Designing a minibinder against a Bilophila pyridoxamine 5'-phosphate oxidase family protein

The target is a pyridoxamine 5'-phosphate oxidase family protein from uncultured Bilophila sp.

Target sequence: MGRQDRFRSDREFLEGVLNDAEDMTLAMNNNGNAPYVIPVNYVLMGDSLYIHTALTGRKLDLLRQNPRVGFTAYVDVHILREKATTTFRSVYGTGTAVIVEDLEEKRAALDAITVRYKSLCPRPAPDSMLHRVAVIRIDIDSLMGKHAPGEQEALKA

Starting binder sequence: MRKEIITRDGLTLRLQGEEKLDDGYQFGTYRNPDDDSIWYAFVKESDKDSDDVDNYYLLPISKH

The predicted pose of the binder on its target:
């Protein structure tokens, strides 16, 4: 048990990081080239992550070619310069991307993303909006967490 | 649609293109010039010129 890289697999920790992070980093296969790695807005619903994107673009092109993805998110990153250490709470995992075609699943995802990021959209989202945005469900295949609380906990009190 | 939206959080969004939708909404594509993120905006056509930015439904499409 190290103070910097404590493995965590309990659901409360994993969901806590996923609910607290502002964005996640999504890594996509790029046909043998350097992976395409970008920050995305997301929401956790059940055991899946949902993201939204334009109807055309590089994300959709790559995910159609290979739906296997990696992802990570982290929070509470603090550099404790006086102790030469860094705190963090992080998760990382893998998943399989599915382009959502069911309109009610799509509406639910877009509404949840809007609530999470405080972007305005009608609730329920109008049908015209559903036809202008793509929604990707990432079914999580593996999820792991790491925690380095250190003495940071005493400083945050 | 408004050529520029200043969100409540202080983000500047600049209109890239717009079109009327079938359900009485106007659709716009906006860009945040500070980070080049792309946003979709939806507003009822009757509210498109309102100075209340909360009438705009904003959805970030690209964080990149």
């Amino acid at each position: 048990m190290g103070r910097q890289d404590r493995f965590r697999s309990d659901r409360e920790f994993l969901e806590g990081v996923l609910n607290d992070a502002e964005d996640m980093t999504l890594a996509m296969n790029n046909n043998g080239n350097a992976p395409y790695v970008i920050p995305v807005n997301y929401v956790l619903m059940g055991d899946s992550l949902y993201i939204h994107t334009a109807l055309t673009g590089r994300k959709l092109d790559l995910l159609r070619q290979n739906p296997r993805v990696g992802f990570t998110a982290y929070v509470d990153v603090h550099i404790l310069r006086e102790k030469a250490t860094t705190t963090f709470r992080s998760v990382y995992g893998t998943g399989t991307a599915v382009i959502v075609e069911d309109l009610e699943e799509k509406r639910a995802a877009l509404d949840a993303i809007t609530v999470r990021y405080k972007s305005l959209c009608p609730r329920p989202a109008p049908d015209s909006m559903l036809h202008r945005v793509a929604v990707i469900r990432i079914d999580i295949d593996s999820l792991m967490g790491k925690h380095a609380p250190g003495e940071q906990e005493a400083l945050k009190a | 649609m408004r050529k520029e939206i200043i969100t409540r959080d202080g983000l500047t969004l600049r209109l890239q293109g717009e079109e009327k939708l079938d359900d009485g909404y106007q659709f716009g594509t906006y860009r945040n010039p500070d980070d080049d993120s792309i946003w979709y905006a939806f507003v009822k056509e009757s509210d498109k010129d309102s100075d209340d930015v909360d009438n705009y439904y904003l959805l970030p499409i690209s964080k990149h």

All structures and binding effects here are model predictions, and experiments might show something different.

1. What does Pro60→Thr do in the binder's fifth strand, where the proline's backbone hydrogen-bonds to target His52? The variant ranks about level with the starting design, which remains the incumbent. Thr60 keeps the bond, although binder Leu59 loses contact with target Val133. A bond made through the backbone probably depends little on the side chain.

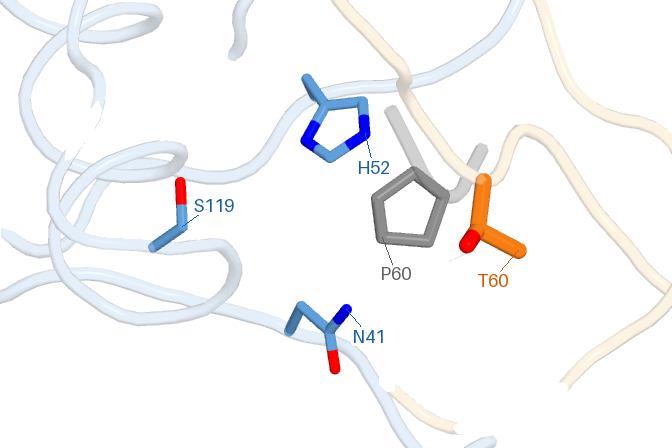
Pro60→Thr near target Asn41, His52 and Ser119, with the old side chain in gray, the new one in orange and target residues in blue. Throughout, dashed lines are the polar contacts of just the one model drawn; the description keeps to bonds found in a majority of the models.

2. Binder Phe27, in the third strand, rests against target Arg132, so what follows from Phe27→Asn? The predicted effect is neutral, and the incumbent stays. Asn27 makes no steady target contact, but binder Tyr57 and Leu59 gain contacts with target Leu110, and binder Pro60 with target His52. These may offset the loss.

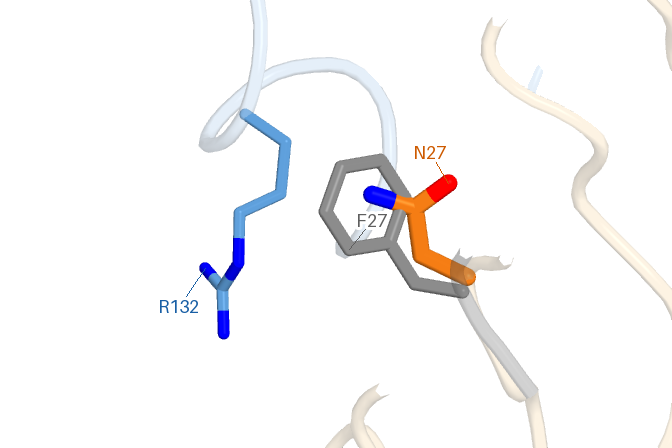
Phe27→Asn beside target Arg132.

3. How does Glu19→Tyr + Leu21→Thr + Pro60→Trp fare, when the old residues respectively form a salt bridge with target Arg132, touch Ser128 and bond to His52? The ranking hardly moves, and none is kept. Tyr19 loses the salt bridge, while Thr21 still touches Ser128. Trp60 retains the backbone bond, hydrogen-bonds to target Asn41 and lies against Asn41, His52, Ile113 and Tyr117. Gains and losses may cancel.

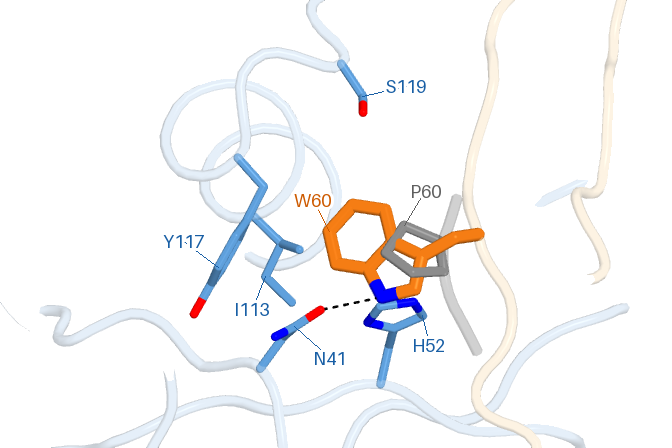
Pro60→Trp among target Asn41, His52, Ile113, Tyr117 and Ser119.

4. What comes of Leu21→Ser + Asp54→Ser + His64→Val, given that the leucine touches target Ser128, the aspartate grazes Leu120 and the terminal histidine leans on Ile38 and Pro39? This variant roughly ties with the incumbent and is set aside. Ser21 only brushes target Ser128 and Arg132, and Val64 has no steady partner. A new hydrogen bond from the backbone of Ser54 to target Arg123 may compensate.

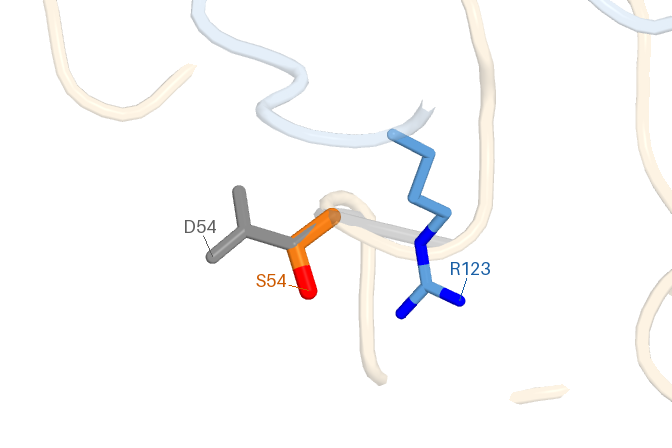
Asp54→Ser near target Arg123, with the old binder laid onto the new pose.

5. Does Lys44→Pro matter, at a fourth-strand position with no steady target contact? The variant ranks higher and becomes the incumbent. Pro44 sits against target Arg123, the backbone of binder Asn55 gains a hydrogen bond to that arginine, and binder Tyr57 bonds to the backbone of target Leu110. Proline plausibly offers Arg123 a compact surface while removing a nearby positive charge.

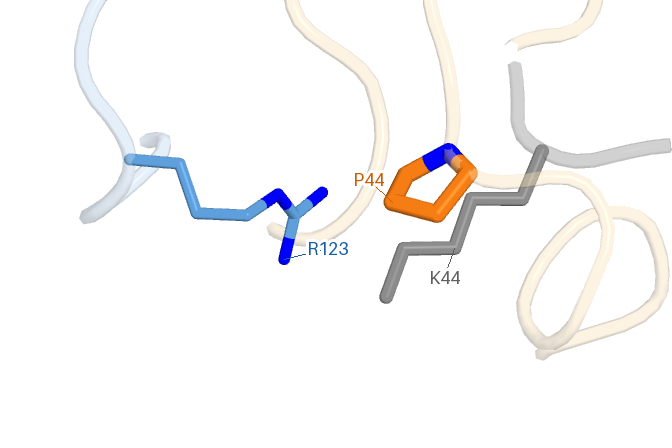
Lys44→Pro beside target Arg123.

6. What happens when Tyr25→Phe removes the hydroxyl from a third-strand ring lying against target Pro126? The predicted effect is negative, so tyrosine stays. Phe25 still meets Pro126, but binder Arg8 and Asp54 lose contact with target Leu120, and binder Leu21 with target Ser128. The hydroxyl may help set how the binder sits, though the ring's own contact does not explain the drop.

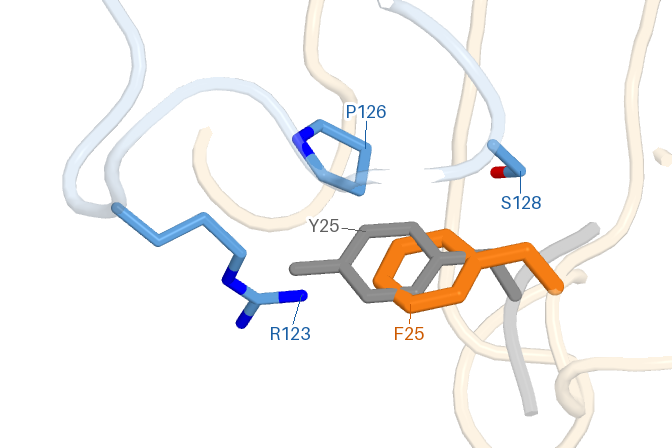
Tyr25→Phe with target Arg123, Pro126 and Ser128.

7. In the binder's fifth strand, Tyr57 hydrogen-bonds to target Asp111 and the backbones of Leu110 and Asp111, and touches Thr114, Cys121, Pro124, Ala125 and Met129. How does Tyr57→Lys compare? It ranks higher and is carried forward. Lys57 forms a salt bridge with Asp111, bonds to the backbone of target Arg123 and still lies along Cys121, Pro124, Ala125 and Met129. Lysine seems to suit this site because its hydrocarbon stem preserves most of the packing while its charged tip pairs with the acid.

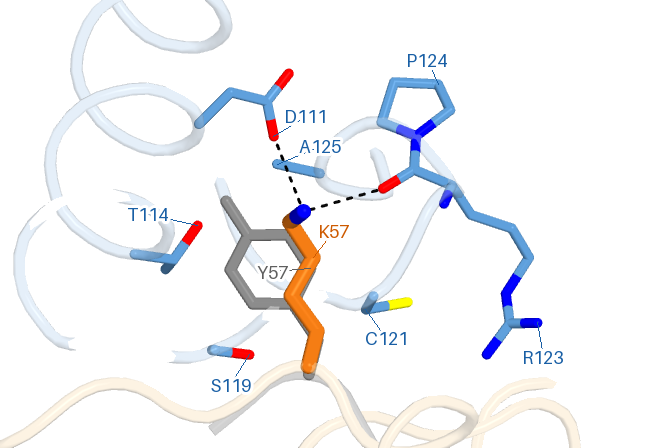
Tyr57→Lys among target Asp111, Thr114, Ser119, Cys121, Arg123, Pro124 and Ala125.

8. What does Asn55→Gln do to a binder loop residue whose backbone bonds to target Arg123? The ranking is essentially unchanged, and the incumbent holds. Gln55 keeps that bond and adds a side-chain hydrogen bond to the same arginine. Such a bond may earn little because it competes with water and restrains a flexible side chain.

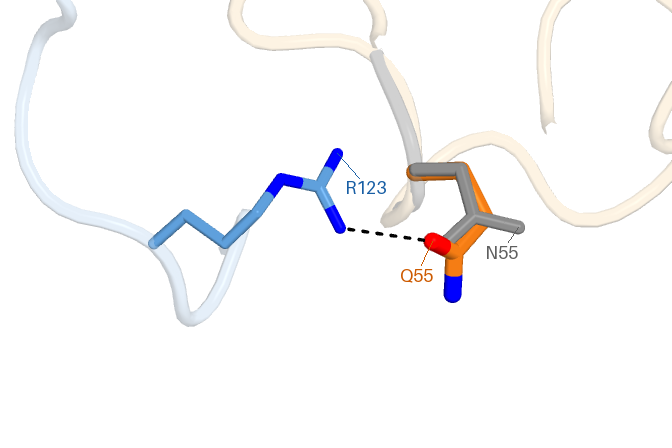
Asn55→Gln beside target Arg123.

9. Binder Asp23, in a loop, touches target Ser128 and hydrogen-bonds to both its side chain and its backbone. Where does Asp23→Gln land? It ranks lower and is dropped. Gln23 only skims target Asp127 and Ser128, and the hydrogen bonds are gone. The short carboxylate probably has a geometry and charge that the longer, neutral amide cannot reproduce at this target helix.

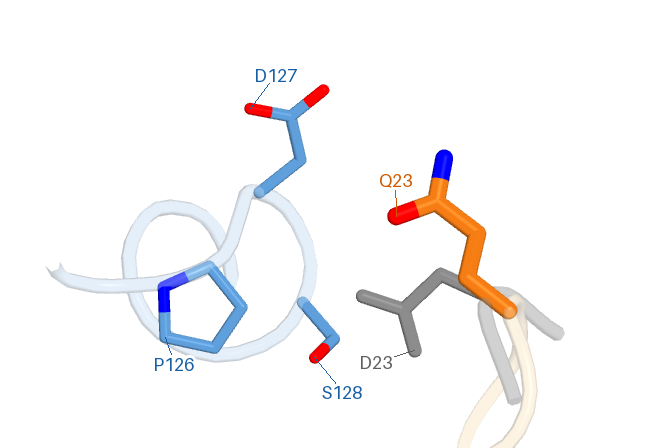
Asp23→Gln near target Pro126, Asp127 and Ser128.

10. What is the effect of Phe27→Trp + Phe42→Trp + His64→Ile, where both phenylalanines contact target Arg132, Phe42 also meets target Met129, and the histidine touches Ile38 and Pro39? The predicted effect is strongly negative, and the incumbent stays. The variant cannot be placed reliably on the target, so its contacts are unknown. Larger rings may crowd the helix carrying Met129 and Arg132, but no single substitution can be blamed.

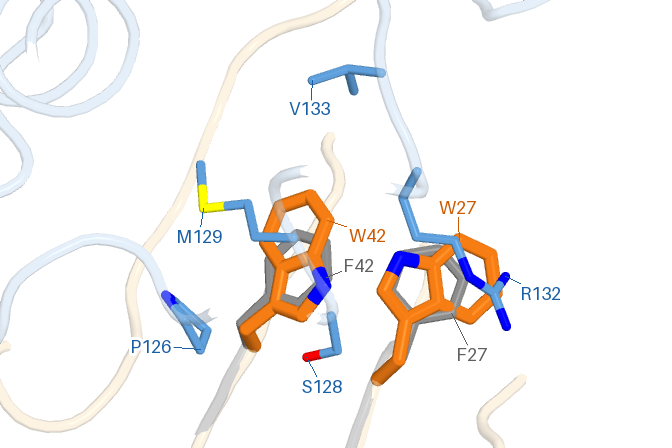
Phe27→Trp + Phe42→Trp, laid onto the incumbent's pose, with target Pro126, Ser128, Met129, Arg132 and Val133.

11. Binder Arg8 reaches target Leu120 from a loop, while in the fourth strand Tyr40 touches target Val133 and Phe42 covers target Met129 and Arg132. How does Arg8→Gln + Tyr40→Leu + Phe42→Met turn out? It ranks far lower and is discarded. No dependable bound arrangement emerges. Losing the aromatic surface may remove support for the target helix, although the substitution at position 8 could also contribute.

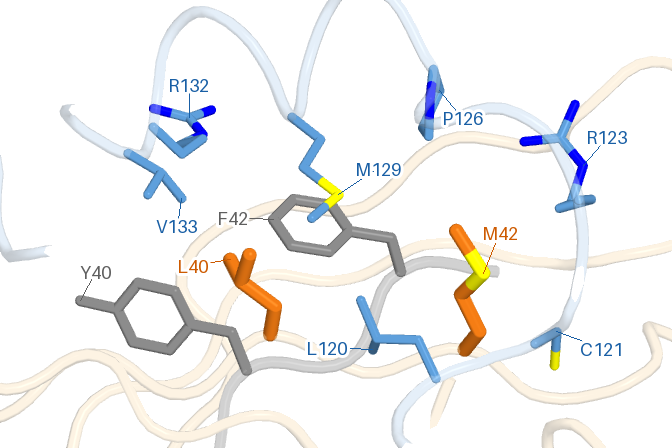
Tyr40→Leu + Phe42→Met with target Leu120, Cys121, Arg123, Pro126, Met129, Arg132 and Val133.

12. What about Asp47→Thr, in a binder loop where the aspartate forms a salt bridge with target Arg123? This variant ranks far lower than the incumbent, so Asp47 stays. The binder's position becomes too uncertain for contacts to be read. Threonine cannot supply the negative charge, which suggests that the salt bridge is an important anchor.

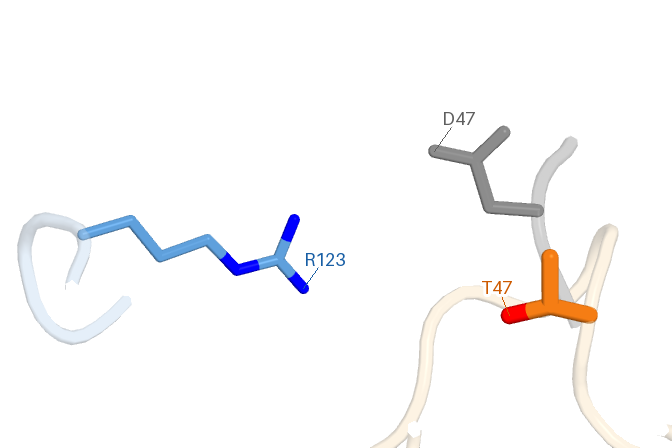
Asp47→Thr beside target Arg123.

13. How does the design respond to Ile61→Met, at a loop position in light contact with target His52 and Val133? The predicted effect is positive, making this variant the incumbent. Met61 now settles against both residues. Its longer, unbranched side chain probably reaches a surface that isoleucine fits less readily.

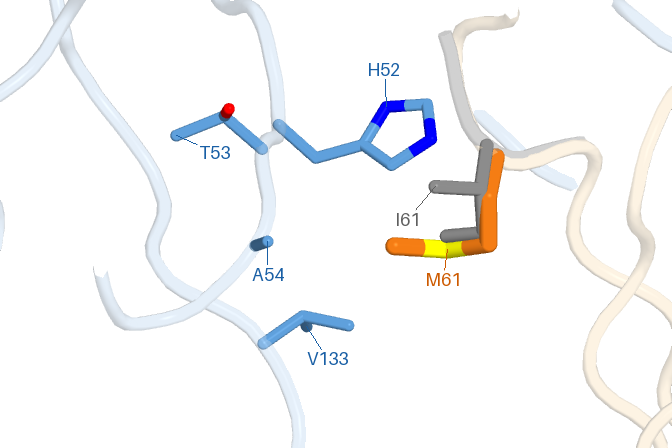
Ile61→Met among target His52, Thr53, Ala54 and Val133.

14. Binder Ser46 has no steady target contact, Asn55 bonds through its backbone to target Arg123, and Pro60 does so to target His52 while touching Tyr117. What does Ser46→Glu + Asn55→Gln + Pro60→Asn bring? The variant ranks higher, and all three substitutions are kept. Glu46 has no steady partner, Gln55 adds a side-chain bond to Arg123, and Asn60 keeps the His52 bond but leaves Tyr117. Binder Met61 and His64 gain packing with target Ala54 and Ile38 respectively, while binder Leu59 loses target Thr114. Asn55→Gln alone is neutral in variant 8, so the gain may come from the other substitutions or from the combination.

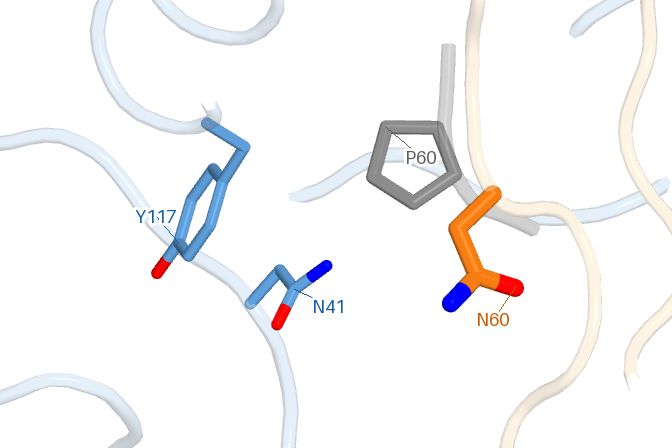
Pro60→Asn near target Asn41 and Tyr117.

15. What does His64→Trp do at the binder's last residue, which rests on target Ile38 and Pro39? The predicted effect is large and negative, and histidine is retained. The model finds no trustworthy placement for the binder. Valine is tolerated here in variant 4, alongside other substitutions, so tryptophan's bulk is a likelier cause than the loss of histidine's contacts.

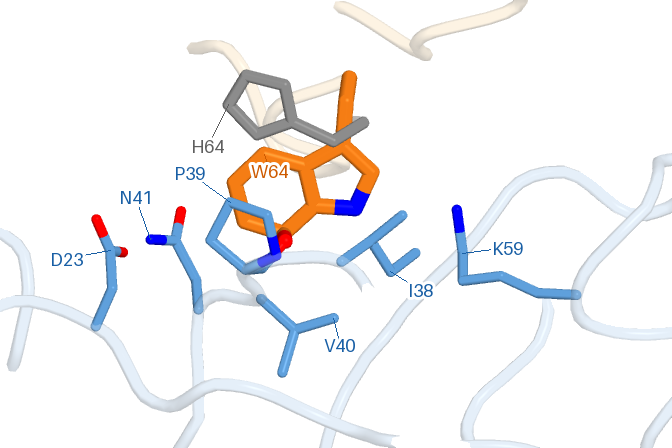
His64→Trp with the target's Asp23, Ile38, Pro39, Val40, Asn41 and Lys59.

16. Does Pro33→Val matter, in a binder loop position without steady target contact? The ranking stays about the same, as the incumbent keeps its place. Val33 makes no steady contact either, and is probably too far from the interface to have much influence.

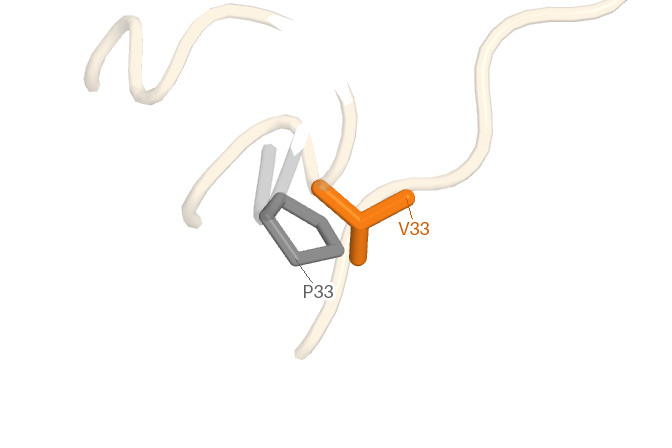
Pro33→Val, with no target residue close enough to be drawn.

The best design overall is variant 14, which carries Lys44→Pro + Ser46→Glu + Asn55→Gln + Tyr57→Lys + Pro60→Asn + Ile61→Met. It ranks far higher than the starting design, and its interface is predicted with confidence.

Final binder sequence: MRKEIITRDGLTLRLQGEEKLDDGYQFGTYRNPDDDSIWYAFVPEEDKDSDDVDQYKLLNMSKH

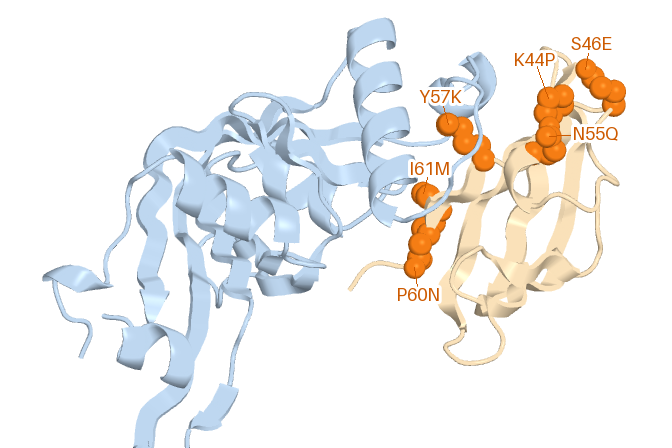
The final complex, with the target in pale blue, the binder in pale orange and the side chains that differ from the start as orange spheres.

The predictions favor a binder that surrounds target Arg123, with an acid at position 47, a compact proline at 44 and a backbone hydrogen bond from 55. They prefer tyrosine to phenylalanine at 25, perhaps because its hydroxyl can also bond to Arg123, as it does in the final design. They also favor lysine at 57 to pair with target Asp111, aspartate at 23 to hold target Ser128, and a flexible hydrophobic methionine at 61 near target Ala54 and Val133.

Binder Tyr40 and Phe42, facing target Met129, Arg132 and Val133, appear worth preserving, though that evidence comes only from combined substitutions. Position 60 bonds to target His52 through its backbone and accepts varied side chains. The predictions argue against removing the charge at 47, exchanging the short acid at 23 for a longer amide, or placing tryptophan at 64, and more tentatively against enlarging the rings at 27 and 42 together.